Biochemist: The target is the ApaG domain from Dillenia turbinata.

Target sequence: MVNQNWGFEDYEEAARIRDSLRSFEEDMPVLRLRRLMKEAVVDERFEDAARYRDELKEIAPHSLLKCTSDATTLGIRVQVRSVYIEGRSQPFKGQYYFAYRIRIINNSDRPVQLLRRHWIITDAKGKTENIWGFGVIGEQPVILPKTGFEYSSACPLSTPNGRMEGDFEMKHIDRYV

Starting minibinder: MKKFIDLSEFDYEKAGEILKEEAENGLIIDPYGNLITEEEAEESIKKNKSLRIPVLIIFIPIN

Predicted starting complex, target first:
């Protein structure tokens, strides 16, 4: 593990291996702790469950967040669900794929048109990407009162955890606007 | 009950490529598909009185 006979290139290689092992161990502990916590709750071993939760908070606090959300703003309800695509991800290559589905429900009394999306994608290392995209999935849907629009997409990450935050820009399209 | 996402029919590679392309280009697109600056984007939002509907998506490698 530790290389005591180093040259410049040997020292850099040892550091790279150490960093890779550290990243791998972080991914394994989160998955292990989540499983153990779930099992402890099912078994009603609540002191164990609390300990696993506290360990998760220490090493990966965002891992306790839900991969679903449901919020309403100005009568527009947005529901989101995400899922990790294990079969298409390659953790050893730093490739982590996530799919997500967004459901938008217009609970207001005015029609709206979705014009743009603004995404800030943050990986587990704090690296961000900004996106200002035309509509969603190539469309600018009109969402009438008491109707909705739903779509799926994917987000590739270089780390096993991350988030996408931002907003949809919408415009009222009734006759007086 | 249907699956959350039908992965057998979902082209996640194409969706991911589009997202990467949008991020790498750093482009700001107005509602009509035209390239604009950040200043123009902020002016457009104010002028049009556009609604901004927040969204948060959490990615965790455990389902």
């Amino acid at each position: 593990m530790v290389n005591q006979n180093w040259g410049f290139e040997d020292y850099e290689e040892a550091a790279r291996i150490r960093d890779s092992l550290r990243s791998f161990e972080e991914d394994m502990p989160v998955l292990r702790l989540r499983r153990l916590m779930k099992e402890a709750v099912v078994d009603e071993r609540f002191e164990d469950a609390a300990r696993y939760r506290d360990e998760l908070k220490e090493i990966a606090p965002h891992s306790l967040l839900k991969c679903t959300s449901d919020a309403t703003t100005l009568g527009i309800r947005v529901q989101v669900r995400s899922v990790y695509i294990e079969g298409r991800s390659q953790p050893f290559k730093g490739q982590y794929y996530f799919a997500y589905r967004i459901r938008i429900i217009n609970n207001s009394d005015r029609p709206v048109q979705l014009l743009r999306r603004h995404w800030i994608i943050t990986d587990a290392k704090g690296k961000t990407e900004n996106i200002w995209g035309f509509g969603v999935i190539g469309e600018q849907p009109v969402i009438l009162p008491k109707t909705g629009f739903e779509y799926s997409s994917a987000c590739p990450l270089s780390t096993p955890n991350g988030r996408m935050e931002g907003d949809f820009e919408m415009k009222h399209i009734d006759r007086y606007v | 009950m249907k699956k959350f996402i039908d992965l057998s029919e979902f082209d996640y590679e194409k969706a991911g490529e589009i997202l990467k392309e949008e991020a790498e280009n750093g482009l700001i697109i107005d509602p009509y598909g035209n390239l604009i600056t950040e200043e123009e984007a902020e002016e457009s939002i104010k002028k049009n009185k556009s609604l901004r509907i927040p969204v948060l998506i959490i990615f965790i490698p455990i389902n």

Structural biologist: Every structure and binding outcome here is a computed prediction, not a measurement.

Biochemist: What do the binder mutations E22A and R52D do?

Structural biologist: Binder Glu22 forms a salt bridge with target Arg117, and binder Arg52 forms one with target Asp167. Predicted affinity falls sharply, and no reliable pose emerges. Removing one charge and reversing another plausibly breaks both pairs, though their shares cannot be separated.

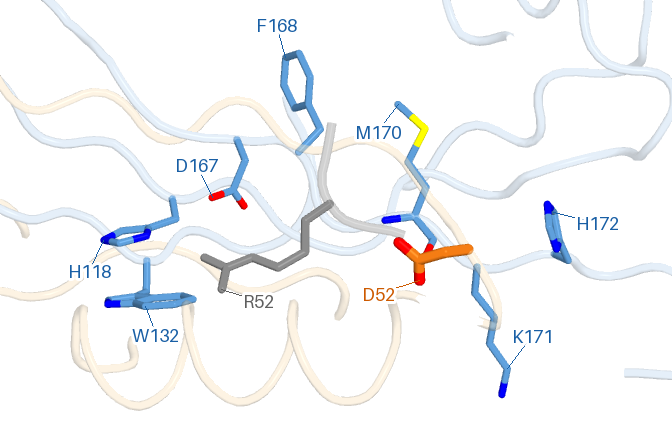
R52D overlaid on the parent's pose near target Asp167, with the old side chain gray, the new one orange and target residues blue. In every panel, a dashed line is a polar contact in that particular model; the text goes by what most predictions agree on, which may be fewer bonds.

Biochemist: What about I5Q with I60W?

Structural biologist: Binder Ile5 rests against target Ala99, Tyr100 and Arg101, while binder Ile60 only grazes the surface. Predicted binding is essentially unchanged. The glutamine makes little contact, whereas the tryptophan meets target Val30, Arg34, Ser63 and Asn161, so a gain may offset a loss. The starting design remains the parent.

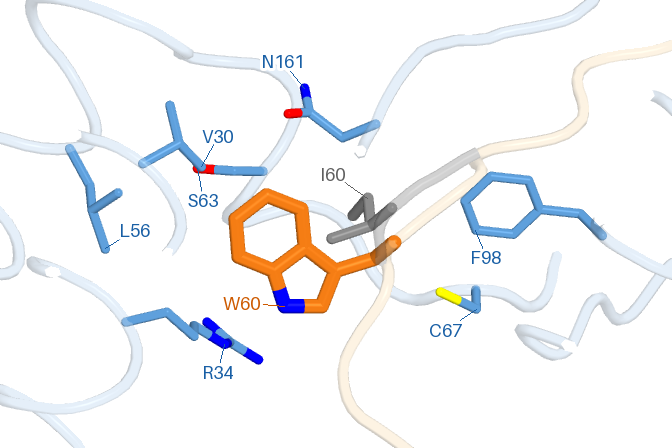
I60W with target Val30, Arg34, Ser63 and Asn161.

Biochemist: And R52W alone?

Structural biologist: Replacing the arginine paired with target Asp167 is computed to be unfavorable. Tryptophan touches target Trp132, Asp167 and Glu169 but cannot form a salt bridge, suggesting that broader contact is a poor trade beside these acidic residues.

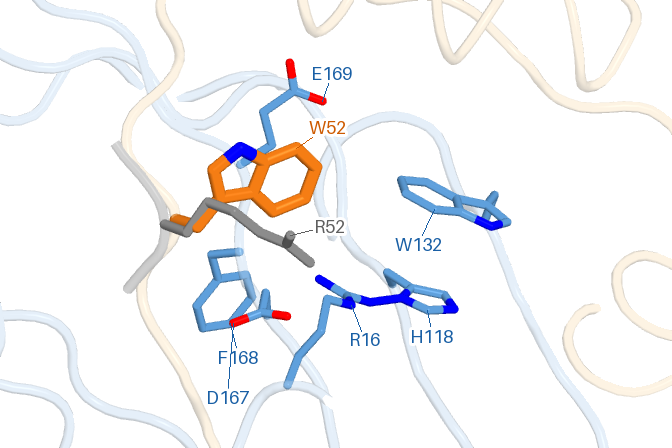
R52W with target Trp132, Asp167 and Glu169.

Biochemist: How do I53W and V55K fare in the binder's strand?

Structural biologist: Binder Ile53 nestles against target Thr73, Ile76 and Met170, and binder Val55 against target Val78, Trp119 and Phe168. The candidate greatly underperforms in silico and cannot be placed with confidence. Tryptophan may be too bulky here, and lysine would probably bury a charge among nonpolar groups.

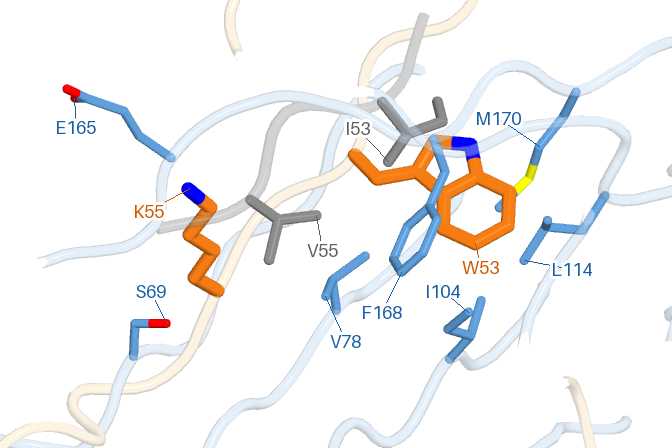
I53W and V55K overlaid on the parent's pose near target Val78, Phe168 and Met170.

Biochemist: Farther along that strand, what about I57Y and F59Y?

Structural biologist: Both original side chains contact target Tyr100 and Met164, and the phenylalanine also reaches target Phe98, Cys155 and Leu157. The pair is predicted to impair binding. The pose is uncertain, but this largely hydrophobic pocket may lack room or partners for the added hydroxyls.

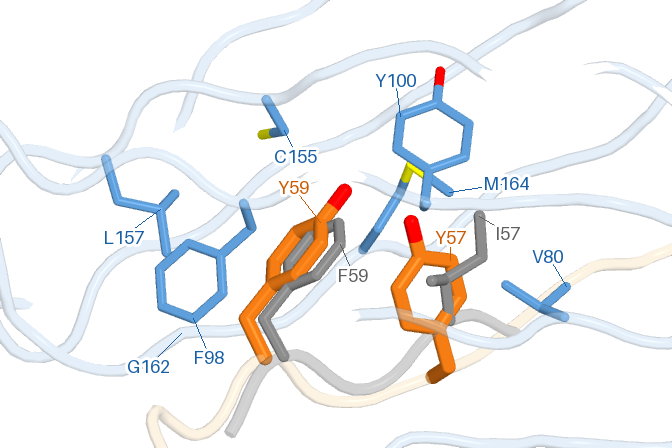
I57Y and F59Y with target Val80, Phe98, Tyr100 and Met164.

Biochemist: What happens with L27I and L51Y?

Structural biologist: Binder Leu27, in a loop, brushes target Trp132; binder Leu51, in the strand, lies against target Met170 and His172. Predicted affinity rises, making this the new parent. The tyrosine keeps the backbone pairing, adds contact with target Leu74 and Lys171, and hydrogen-bonds to His172. Binder Ile27 and Ile29 gain backbone hydrogen bonds with target Trp132. Either mutation could be responsible.

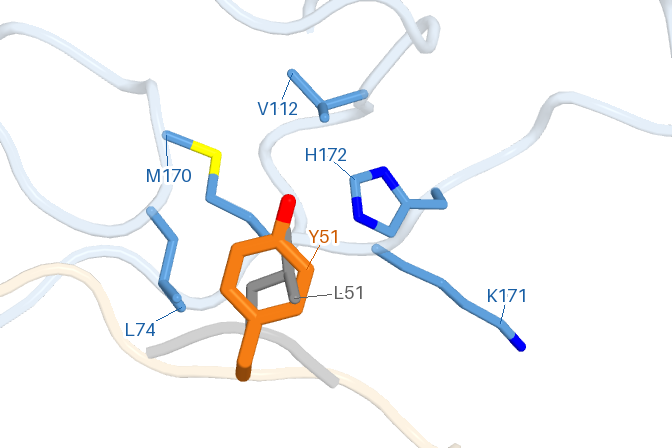
L51Y with target Leu74, Met170, Lys171 and His172.

Biochemist: How about I28L with S44E?

Structural biologist: Binder Ile28 touches target Trp132, and binder Ser44, in the second helix, hydrogen-bonds to target Arg116. This candidate is a poorer predicted binder. Leucine keeps the tryptophan contact and glutamate forms a salt bridge with the arginine, but binder Ile29, Glu42 and Asn48 lose contacts, which may outweigh the new charge pair.

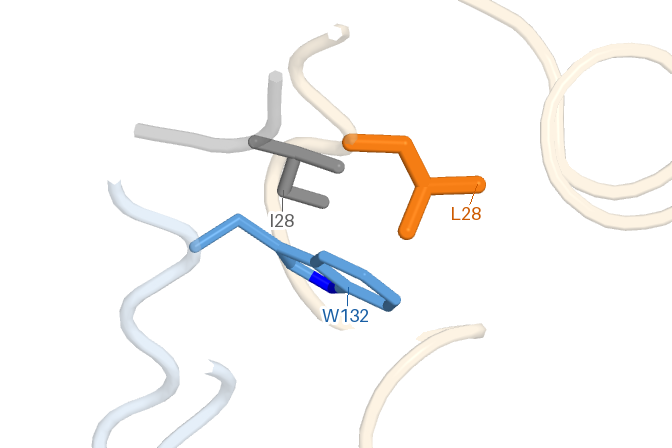
I28L beside target Trp132.

Biochemist: And G16V with I60Y?

Structural biologist: Binder Gly16, in the first helix, skims target Tyr97, Ala154 and Pro156, while binder Ile60 sits loosely near target Phe98. Predicted affinity falls steeply. Valine finds no lasting partner, tyrosine makes only glancing contact, and the binder shifts, losing contacts near its N-terminus. The contacts do not reveal which mutation drives this.

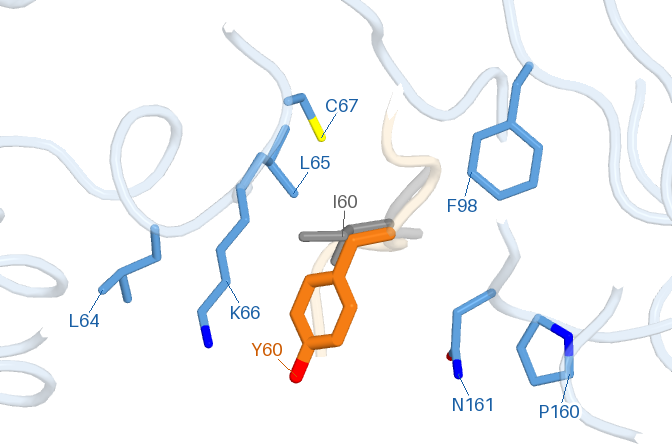
I60Y with target Leu65, Phe98, Pro160 and Asn161.

Biochemist: What do Y12T and I45V give?

Structural biologist: Binder Tyr12 lies against target Ile85, Arg88 and Tyr97, and binder Ile45 against target Trp132 and Glu169. The combination underperforms in silico. Threonine hydrogen-bonds to target Arg88, but valine scarcely reaches target Glu169. Smaller side chains probably leave both helices less snugly seated.

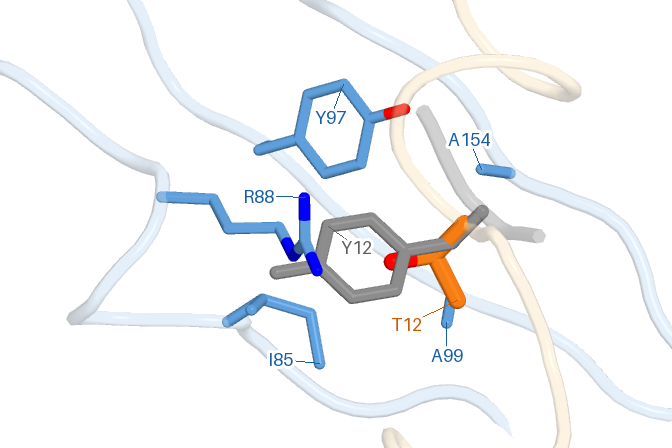
Y12T with target Ile85, Arg88 and Tyr97.

Biochemist: What about I5N together with P54R?

Structural biologist: Binder Ile5 covers a patch including target Val83 and Ala99, and binder Pro54 meets target Thr73. The change is computed to be highly unfavorable. Both replacements make only faint contact, and binder Leu7 loses target Ile85. Since glutamine at position 5 is tolerated alongside I60W, losing the proline may matter, but neither mutation is isolated.

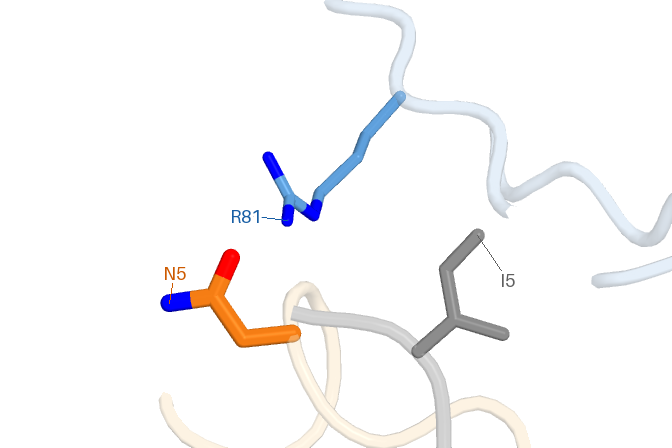
I5N near target Arg81, with the parent overlaid on the candidate's pose.

Biochemist: And S50P, just before the strand?

Structural biologist: Binder Ser50 hydrogen-bonds to target Glu169 and touches Lys171. The mutation is predicted to impair binding severely. Proline contacts target Leu115 and Glu169, but the hydrogen bond disappears and the pose moves. Lacking a hydroxyl and a backbone NH, this rigid residue probably suits the strand's entrance poorly.

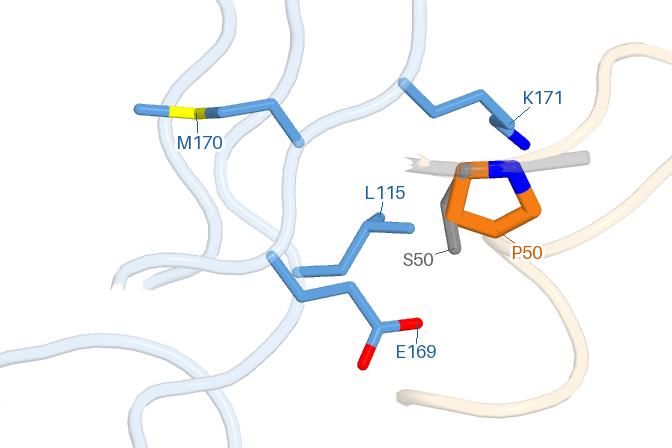
S50P with target Leu115, Glu169 and Lys171.

Biochemist: How do A15Q and I28P fare?

Structural biologist: Binder Ala15 contacts target Ser153, and binder Ile28 contacts target Trp132. The candidate outperforms the parent in silico and takes its place. The pose rearranges: binder Pro28 makes backbone hydrogen bonds with target Ser153 and Ala154, and binder Leu19 settles onto target Val83 and Ala99, while the glutamine touches little. Proline may favor this loop shape, or glutamine may not fit the alanine's old site.

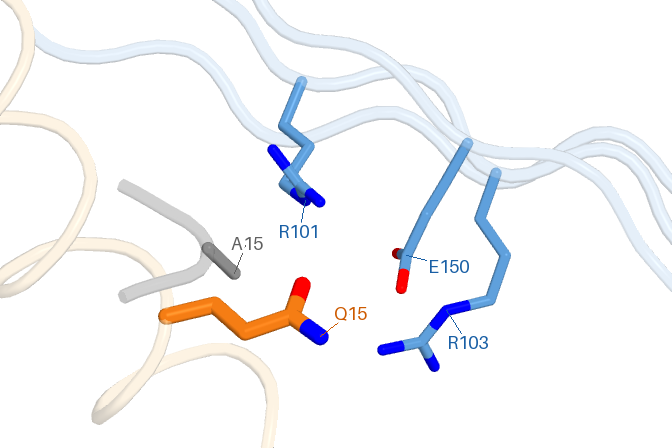
A15Q near target Arg101, Arg103 and Glu150, with the preceding design overlaid on the candidate's pose.

Biochemist: What does P31K do in this parent?

Structural biologist: Binder Pro31 now sits against target Tyr100 and Met164, its backbone hydrogen-bonded to target Arg117. The result is a much poorer predicted binder. Lysine holds no stable contact and the binder shifts, suggesting that this site suits a compact, nonpolar ring.

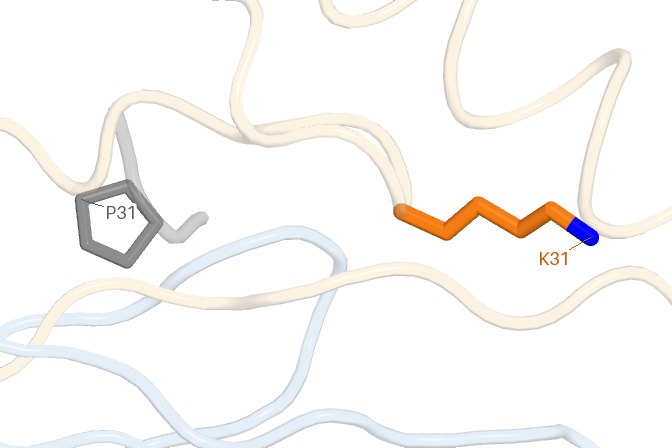
P31K, with the parent overlaid on the candidate's pose.

Biochemist: And E38Q in the second helix?

Structural biologist: Binder Glu38 leans on target Trp132. Predicted affinity holds about level, and the parent stays. The similarly shaped glutamine keeps that contact, so the charge seems dispensable.

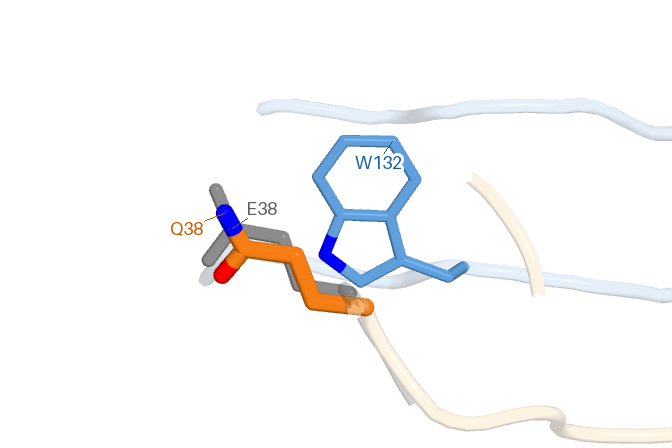
E38Q beside target Trp132.

Biochemist: What about G16Q?

Structural biologist: Binder Gly16 now lies at the edge of contact with target Arg81 and Val83. The mutation is predicted to improve binding and is carried forward. Glutamine hydrogen-bonds to the backbone of target Ser82, while binder Tyr12 gains target Lys66 and Cys67. Its long polar side chain plausibly bridges a gap. The earlier valine has no such donor, though it also comes with another mutation and a different pose.

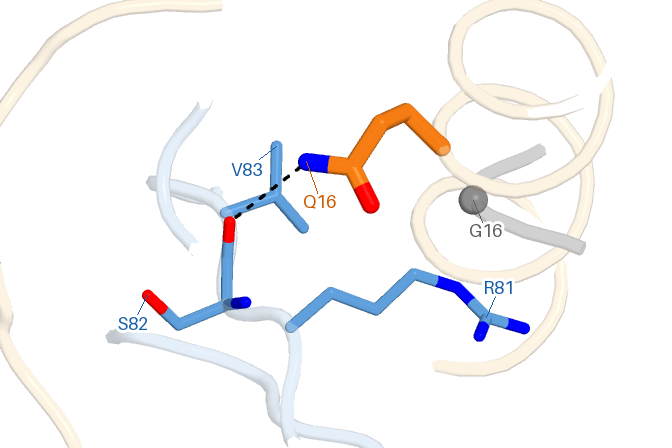
G16Q with target Arg81, Ser82 and Val83.

Biochemist: How does E22D compare?

Structural biologist: In this pose, binder Glu22 forms a salt bridge with target Arg101 and a hydrogen bond with target Ser152. Predicted affinity falls. Aspartate maintains neither despite its identical charge, probably because it is one methylene shorter.

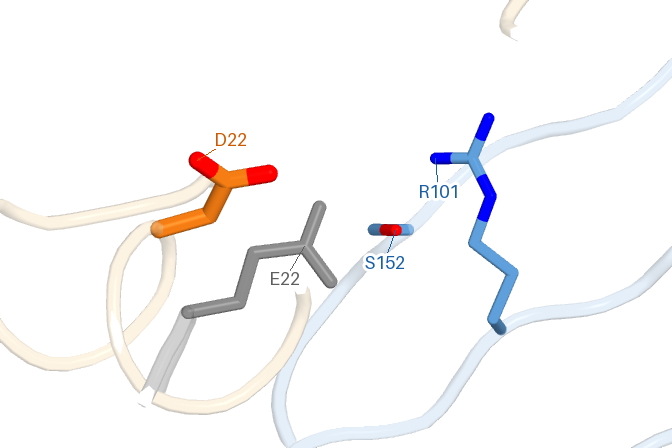
E22D with target Arg101 and Ser152.

Biochemist: What happens when P31K is combined with K49G?

Structural biologist: Binder Pro31 still contacts target Tyr100 and Met164, while binder Lys49, in a loop, has no consistent partner. This pair is computed to be strongly unfavorable. The new lysine is unengaged, glycine just brushes target Lys171, and the pose changes, parting binder Ile5 and Leu7 from target Phe46. Given its earlier effect alone, P31K may be explanation enough.

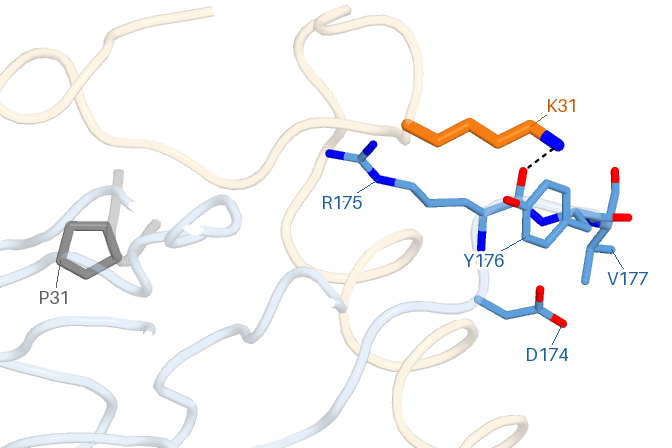
P31K near target Asp174, Arg175, Tyr176 and Val177, with the parent overlaid on the candidate's pose.

Biochemist: And K49G with R52K?

Structural biologist: Binder Lys49 lacks a regular contact, whereas binder Arg52 pairs with target Asp167. The candidate underperforms by a wide margin in silico. Binder Lys52 touches target Asp167 and Glu169 without a salt bridge, and the binder repositions. Arginine's forked guanidinium group may be needed, or glycine may loosen the loop; K49G never appears alone.

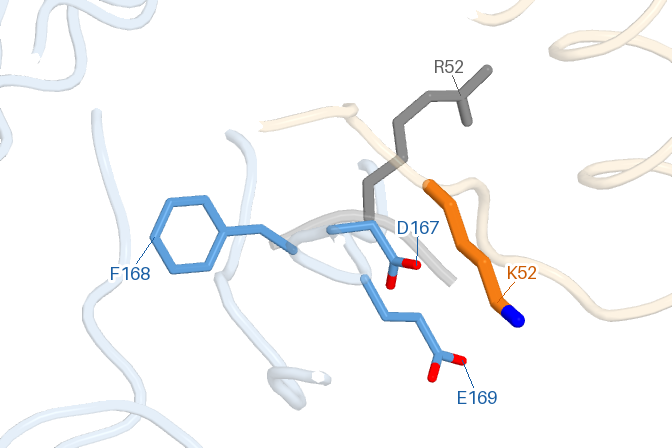
R52K near target Asp167, Phe168 and Glu169, with the parent overlaid on the candidate's pose.

Biochemist: Which design comes out best overall?

Structural biologist: The one carrying A15Q, G16Q, L27I, I28P and L51Y. It is a far better predicted binder than the start, with a confidently modeled interface.

Final sequence: MKKFIDLSEFDYEKQQEILKEEAENGIPIDPYGNLITEEEAEESIKKNKSYRIPVLIIFIPIN

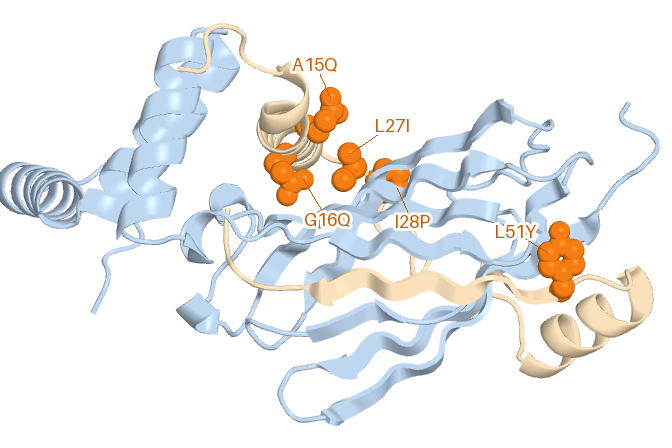
The final complex, with the target pale blue, the binder pale orange and side chains that differ from the start as orange spheres.

Biochemist: So what does this target want from a binder?

Structural biologist: The predictions favor a strand whose backbone pairs with the target from Gly162 to Met170. Its alternating side chains, binder Ile53, Val55, Ile57 and Phe59, fill a hydrophobic groove. At one end, binder Tyr51 adds aromatic surface and a hydrogen bond, while binder Ser50 and Arg52 engage target Glu169 and Asp167, respectively.

On the binder's first helix, they favor nonpolar Phe10 and Leu19 against target Phe46 and Val83, respectively, plus polar side chains with enough reach: binder Gln16 for the backbone of target Ser82, and binder Glu22 for target Arg101. In the following loop, binder Pro31 supplies compact nonpolar contact; Ile27 and Pro28 also belong to the favored design, though each arrives with a second mutation.

The predictions argue against shortening binder Glu22, or placing lysine at 31, proline at 50 or tryptophan at 52. Paired mutations also caution against extra bulk, charge or hydroxyls in the groove. Because the modeled pose can shift, each contact is best judged in the current parent.